Interviewer: This site on a VapC family toxin, from an Acidobacteriota type II toxin-antitoxin system, mixes hydrophobic side chains with charged ones. How does a nanobody cover the first kind without leaving the second buried and unpaired?

The target is: MILLDTHVWLWMVDDLPSLHSTVRKPIAEAADKRELFLSPISMWEISLKASRRKLDLGMPVRKWLHTAVERSRVLLAPIDVEVACECAALPTDFHGDPADRIIAATARAEGFTLVTHDKTLLQLAKRGYFRALAT

The starting nanobody is: QVQLVESGGGLVQAGGSLRLSCAASGSITSRNVMGWYRQAPGKQRELVAAIQINDFKSYADSVKGRFTISRDNAKNTVYLQMNSLKPGDTAVYYCNLFEFPRGKITNYWGQGTQVTVSS

Backbone model:
């Protein structure tokens, strides 16, 4: 079961070349098996970046989010008590922003493999906190 | 245990409409997706439509704009409104309830209801 971070989800939805074909195949297979997950915090990040004009979606953010979830076939992994507690259990030297912490905590609590390009998250995975697939 | 009971199938002429219903009973978690799959003779079972508990929906490309999925969370019931039916929609339609981690994925299936679309 695979969890996408926000950037990988955006690259997948927009079919951007940043997402290499060797990563696209496992993502597509997970989607077909209903094993592809997204944190709701990634929807928040997209909405915030669009409102700050740091991201141009080419359409209203509400419509983009609905279309993106439908097209990518992601299942939303909730931010529940266990995810919240795992945020606090991340090592004190991890300085990711709140969204990165929630995504990492979700991967730990659910046992998901995180697909990410973020070097900070990949370093945390190398330390054994969760499994990752680098893009 | 979860049990799923479908209703609403039948014979209809091309261009017609049908509404499928599926009631789920038993111990059901909030971590679920309800949906409809279909299987024509000699074909594999394929997703038709799915709806998450927070109302996010997905559709197979072949049914977009013609079929509408909805759910009543208070009754644990999912509906499929099928409009502009085509002979290619002929299949057994199965209700599905998919529960997902923490722990393991569990799928529950209904017995199926036949939908036949005549030309």
């Amino acid at each position: 079961m695979i969890l996408l971070d926000t950037h990988v989800w955006l690259w997948m939805v927009d079919d951007l070349p940043s997402l290499h074909s060797t990563v696209r195949k496992p993502i597509a297979e997970a989607a077909d098996k209903r094993e592809l997950f997204l944190s709701p915090i990634s929807m928040w990040e997209i909405s915030l970046k669009a409102s700050r004009r740091k991201l141009d979606l080419g359409m209203p953010v509400r419509k983009w989010l609905h279309t993106a979830v439908e097209r990518s076939r992601v299942l939303l992994a909730p931010i529940d008590v266990e995810v919240a507690c795992e945020c606090a259990a991340l090592p004190t030297d991890f300085h990711g922003d709140p969204a990165d912490r929630i995504i990492a905590a979700t991967a730990r609590a659910e046992g998901f493999t995180l697909v990410t390009h973020d070097k900070t998250l990949l370093q945390l995975a190398k330390r054994g906190y969760f499994r990752a697939l680098a893009t | 245990q979860v049990q799923l009971v479908e209703s609403g199938g039948g014979l209809v002429q091309a261009g017609g409409s049908l509404r499928l219903s599926c009631a789920a009973s038993g111990s059901i978690t909030s971590r679920n997706v309800m949906g409809w799959y279909r299987q024509a003779p000699g074909k594999q079972r394929e997703l038709v439509a799915a709806i998450q508990i927070n109302d996010f929906k997905s559709y197979a490309d072949s049914v977009k704009g013609r079929f509408t999925i909805s759910r009543d969370n208070a009754k644990n019931t999912v509906y499929l409104q099928m409009n502009s039916l085509k002979p290619g929609d002929t299949a057994v339609y199965y209700c599905n309830l998919f529960e997902f981690p923490r722990g393991k994925i569990t799928n529950y299936w209904g017995q199926g209801t036949q939908v036949t679309v005549s030309s």

Designer: Each trial is compared with the reference, the best design so far. All structures and outcomes here are computed predictions, with nothing measured experimentally. Numbering is sequential along each chain, not by an antibody scheme.

Interviewer: Start with F98D, P101L and I105L in CDR3. Binder Phe98 rests on target Arg34 and Leu75, Ile105 on target Met1 and Glu35, and Pro101 has no lasting partner. A stronger or weaker candidate?

Designer: Much weaker, by prediction, with no reliable bound arrangement. Putting a charge against target Leu75 may be costly, though the mutations cannot be separated.

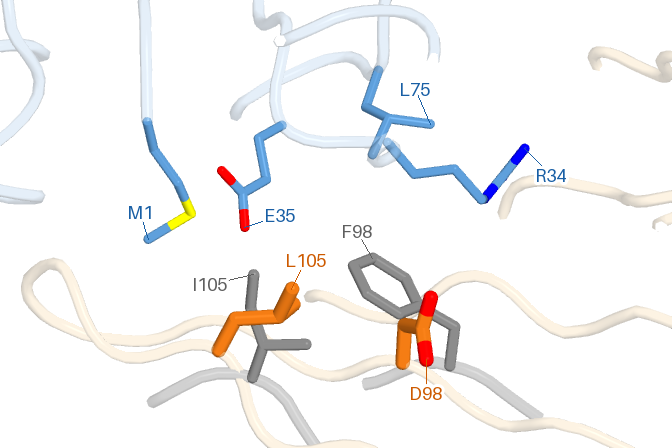
I105L and F98D near target Met1, Arg34, Glu35 and Leu75, with old side chains gray, new ones orange and target residues blue. Dashes in these pictures mark polar contacts in a single prediction; the text follows the consensus of the predictions, so the two can differ.

Interviewer: Gain, loss or no change from S58G, F98S and F100L? Binder Ser58 grazes target Glu70, Phe98 covers target Arg34 and Leu75, and Phe100 meets target Phe37.

Designer: A large predicted loss, and the binder cannot be placed with confidence. Removing both rings probably strips away too much hydrophobic surface.

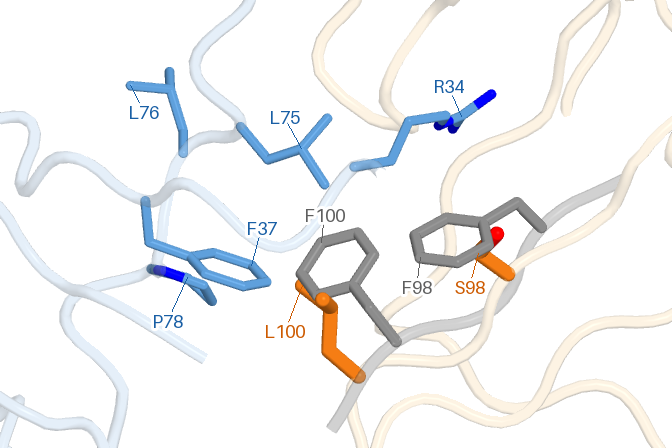
F100L and F98S beside target Arg34, Phe37 and Leu75.

Interviewer: Predict how V33T, F98G and N107I affect complex formation. Binder Val33 and Phe98 share target Leu75, while Asn107 brushes target Arg34.

Designer: It is predicted to be strongly disfavoured, leaving no dependable contacts to read. Glycine likely leaves a hollow where the ring covered target Leu75, and threonine adds polarity there.

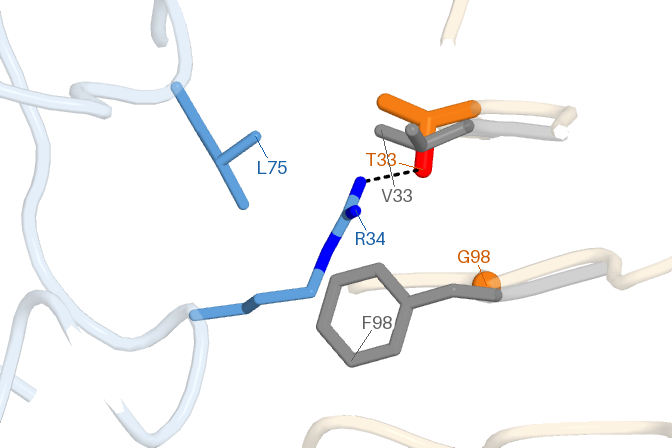
V33T and F98G beside target Arg34 and Leu75.

Interviewer: Take F56W, N96Q and R102H. In CDR2, Phe56 lies against target Met43, His66, Val69 and Leu76. Binder Asn96 hydrogen-bonds to target Arg34, and Arg102 forms salt bridges with target Asp80 and Glu110. Better affinity than the reference?

Designer: No, far poorer predicted affinity, with uncertain placement. Tryptophan may be too bulky, and histidine lacks arginine's reach and dependable charge.

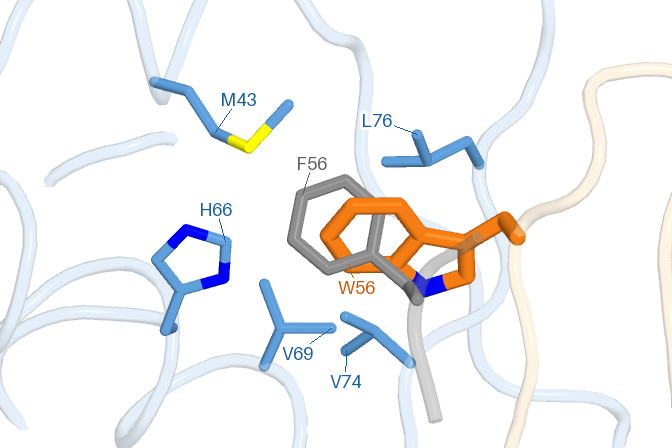
F56W among target Met43, His66, Val69 and Leu76.

Interviewer: V33S, F56M and R102K alter those same binder residues, Phe56 and Arg102, plus the valine on target Leu75. Upgrade or downgrade?

Designer: A steep predicted downgrade, and no convincing complex emerges. Flexible methionine may replace a flat ring poorly, while lysine keeps arginine's charge without its hydrogen-bonding geometry.

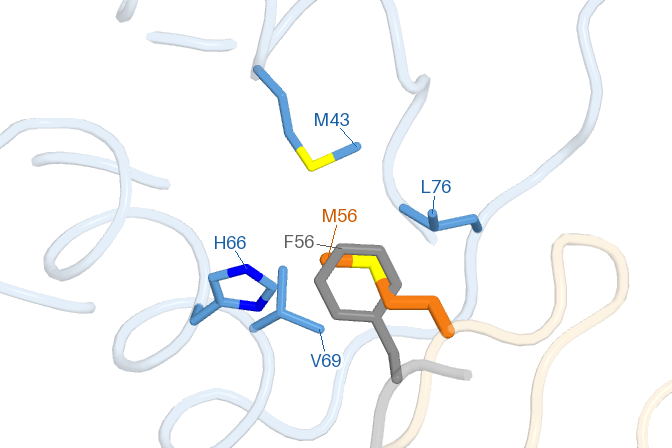
F56M among target Met43, His66, Val69 and Leu76.

Interviewer: How do K57T, S58D and F100W alter the interaction? Binder Lys57 and Ser58 only skim target Glu70, and Phe100 sits on target Phe37.

Designer: The modelled interaction is enhanced, and this becomes the reference. Binder Trp100 spreads across target Phe37, Pro78, Glu110 and Phe112. Binder Thr57 hydrogen-bonds to target Glu70, and Asp58 forms a salt bridge with target Arg73. Elsewhere, binder Asn107 gains a hydrogen bond to target Arg34, while Lys64 loses its bridge to target Glu70. Both the broader ring and the new charge pair plausibly help.

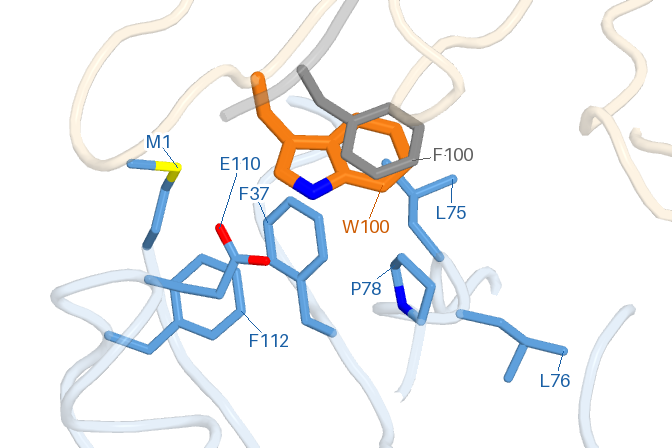
F100W beside target Phe37, Pro78, Glu110 and Phe112.

Interviewer: Now F56Y, F98L and P101S. Binder Phe56 touches target His66, Val69 and Leu76, Phe98 covers target Arg34 and Leu75, and Pro101 remains unpartnered. Stronger or weaker?

Designer: Stronger, the prediction suggests, so all three mutations enter the reference. Binder Tyr56 keeps the ring's packing and adds a hydrogen bond to target His66. Binder Leu98 retains target Arg34, and Ser101 makes no lasting contact. Target Arg34 trades hydrogen bonds with binder Tyr37, Asn96 and Asn107 for a salt bridge with binder Asp58. The added hydroxyl is an appealing explanation, but its effect is not isolated.

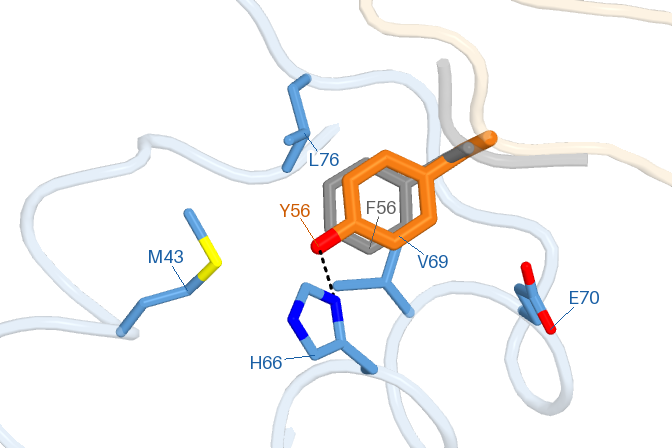
F56Y beside target His66, Val69, Glu70 and Leu76.

Interviewer: Consider Q52G, S101T and I105V. Binder Gln52 hydrogen-bonds to the backbone of target Val74 and Leu76, Ser101 is unpartnered, and Ile105 contacts target Met1 and Glu35. Gain, loss or no change?

Designer: A heavy computed loss, without a trustworthy binding mode. Glycine has no side chain to make those hydrogen bonds, and valine shortens the reach at binder position 105. Either could matter.

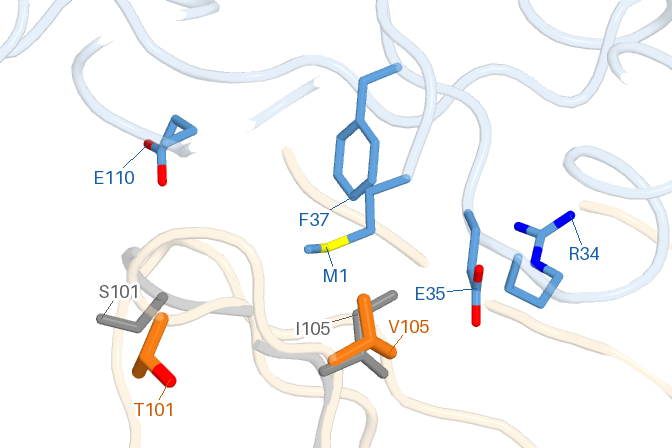
I105V and S101T, laid onto the reference pose, near target Met1, Glu35, Phe37 and Glu110.

Interviewer: What do Y56G, T57G and I105T do to complex formation? Binder Tyr56 engages target His66, Val69 and Leu76, Thr57 now just grazes target Glu70, and Ile105 meets target Met1 and Glu35.

Designer: It is predicted to be greatly disfavoured. Neither glycine holds a contact, binder Gln52 loses its bond to target Val74, and Arg31 in CDR1 stops resting on target Pro78 and Glu110. Binder Thr105 adds a hydrogen bond to target Glu35, and Lys64 regains target Glu70, but such gains apparently cannot replace the ring.

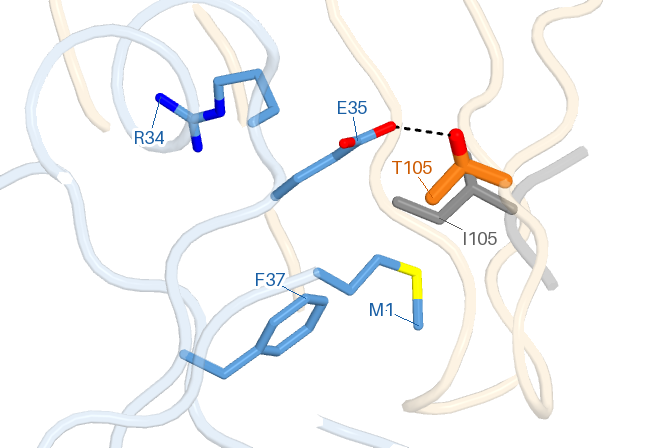
I105T beside target Met1, Glu35 and Phe37.

Interviewer: Do N54E, L98N and I105P improve on the reference's affinity? Binder Asn54 brushes target Leu76, Leu98 leans on target Arg34, and Ile105 on target Met1 and Glu35.

Designer: No, expected affinity is much poorer. Binder Glu54 stays peripheral, Asn98 lets go of the target, and Pro105 keeps only target Met1. The lost packing probably outweighs the extra contacts that binder Trp100 picks up.

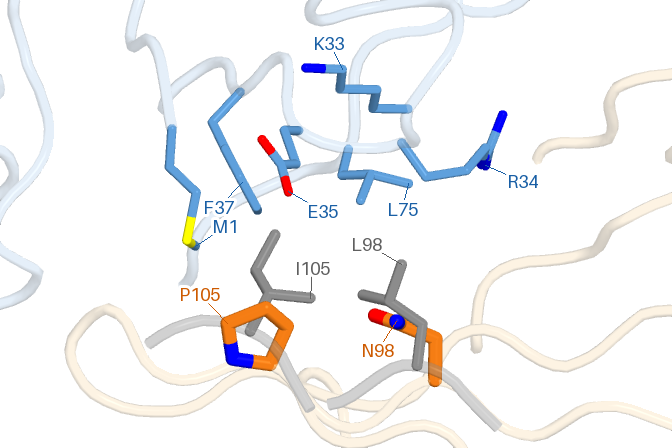
I105P and L98N near target Met1, Arg34, Glu35 and Leu75.

Interviewer: With Q52W, L98R and R102K, upgrade or downgrade? Binder Gln52 holds the target backbone, Leu98 touches target Arg34, and Arg102 now only skims target Glu82, Ala109 and Glu110.

Designer: A severe modelled downgrade, with the binder's position unresolved. Tryptophan cannot both donate and accept hydrogen bonds as glutamine's amide does, and binder Arg98 may repel target Arg34.

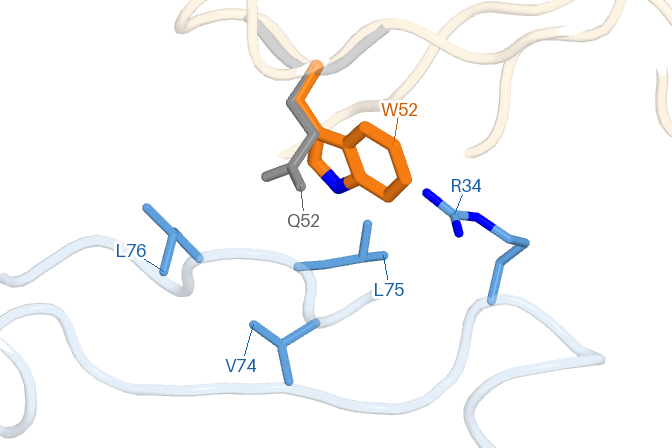
Q52W, laid onto the reference pose, beside target Val74, Leu75 and Leu76.

Interviewer: How do R102D, G103I and I105L change the interaction? Binder Arg102 lies near target Glu82 and Glu110, Gly103 shares a backbone hydrogen bond with that Glu110, and Ile105 meets target Met1 and Glu35.

Designer: The predicted interaction is sharply diminished, and no credible arrangement remains. Aspartate may be repelled by those glutamates, and isoleucine could restrict a loop that glycine lets bend.

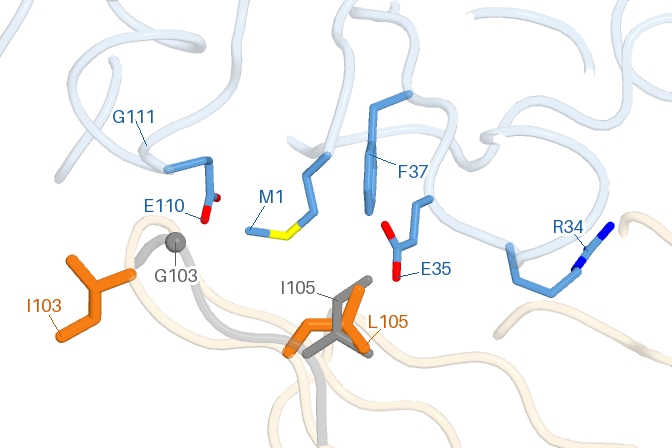
I105L and G103I, laid onto the reference pose, near target Met1, Glu35 and Glu110.

Interviewer: Would Y56K, T57D and W100H make a stronger or weaker candidate? Binder Tyr56 bonds to target His66, Thr57 borders target Glu70, and Trp100 currently covers target Phe37 and Leu75.

Designer: Far weaker, as modelled, and too uncertain in placement to assign contacts. Both hydrophobic patches presumably lose cover, and the aspartate brings a like charge toward target Glu70.

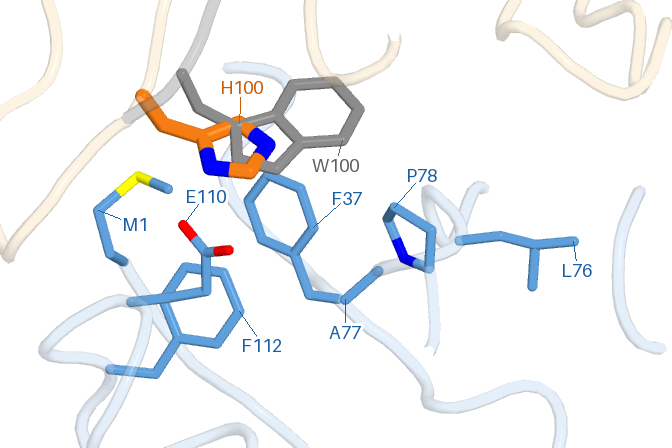
W100H beside target Phe37, Pro78 and Phe112.

Interviewer: Gain, loss or no change from S30R, V33A and E99I? Binder Val33 touches target Leu75, while binder Ser30 and Glu99 have no regular partners.

Designer: A predicted gain, making this the reference. Binder Arg30 and Ile99 hold no stable contact, and Ala33 only grazes target Arg34 and Leu75. Target Arg34 recovers its hydrogen bond with binder Asn96 and loses its bridge to binder Asp58. These contacts do not explain the improvement.

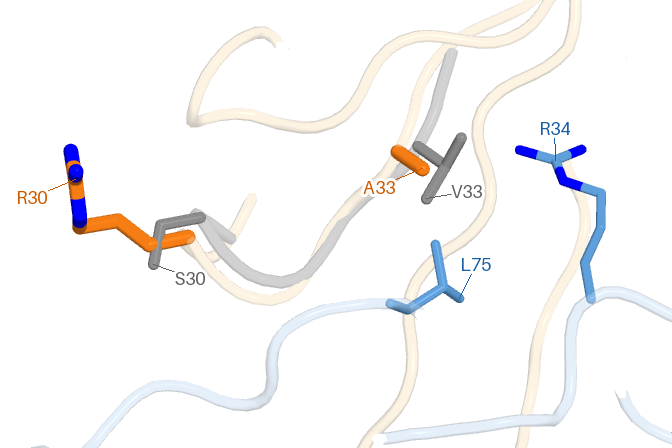
V33A and S30R, with target Arg34 and Leu75.

Interviewer: Predict complex formation with A33S, G103Q and I105L. Binder Ala33 skims target Arg34 and Leu75, Gly103 bonds to the backbone of target Glu110, and Ile105 fits against target Met1, Glu35 and Phe37.

Designer: It is predicted to be heavily disfavoured. Binder Ser33 hydrogen-bonds to target Arg34, and Gln103 keeps the backbone bond while touching target Gly111. However, binder Leu105 retains only target Met1, and binder Arg31 loses its packing against target Glu110. Leucine's different branching may fit poorly, though the other mutations could contribute.

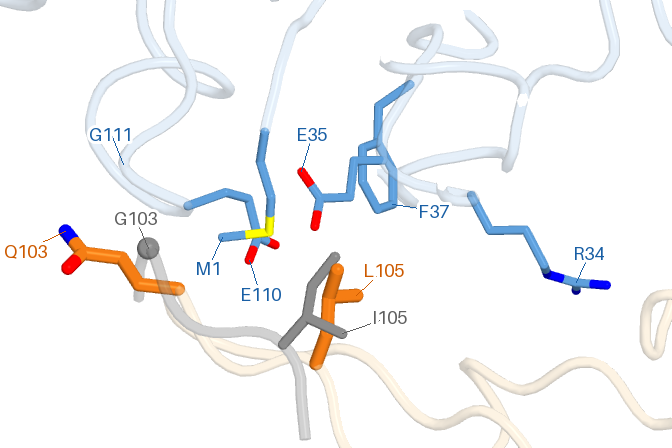
I105L and G103Q near target Met1, Glu35, Phe37, Glu110 and Gly111.

Interviewer: Which design is best overall?

Designer: The one carrying S30R, V33A, F56Y, K57T, S58D, F98L, E99I, F100W and P101S. It is predicted to bind far better than the start, with a confidently modelled interface.

Its sequence is: QVQLVESGGGLVQAGGSLRLSCAASGSITRRNAMGWYRQAPGKQRELVAAIQINDYTDYADSVKGRFTISRDNAKNTVYLQMNSLKPGDTAVYYCNLLIWSRGKITNYWGQGTQVTVSS

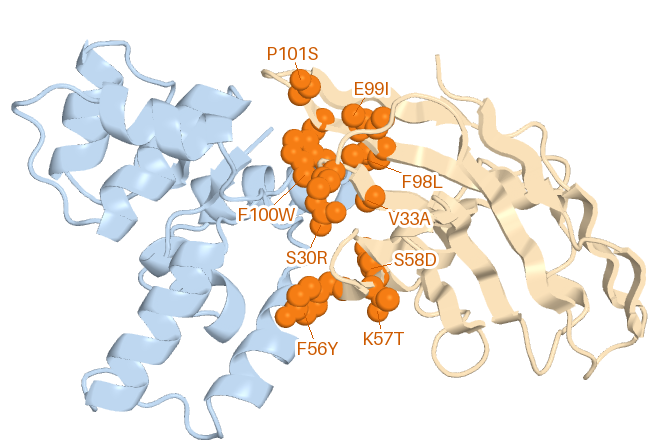
The whole final complex, with the target pale blue, the binder pale orange and side chains that differ from the start as orange spheres.

Interviewer: What does this target want from a binder?

Designer: The predictions favour hydrophobic cover with matched polar partners around it. On the binder, that means Tyr56 against target His66, Val69 and Leu76, Trp100 over target Phe37, Leu75 and Phe112, leucine or phenylalanine at 98 along target Arg34, and Ile105 against target Met1, Glu35 and Phe37.

For polar pairing, they favour binder Arg31 with target Asp80 and Glu110, binder Asp58 with target Arg73, and binder Tyr37 and Asn96 with target Arg34. Binder Gln52 and Gly103 hydrogen-bond to the target's backbone.

Because the mutations come in groups, each preference is an inference. Still, the predictions argue against replacing binder Gln52, Arg102, Gly103 or Ile105, against polar residues at 33 or 98, against glycine at 98, and against shrinking or removing the rings at 56 and 100.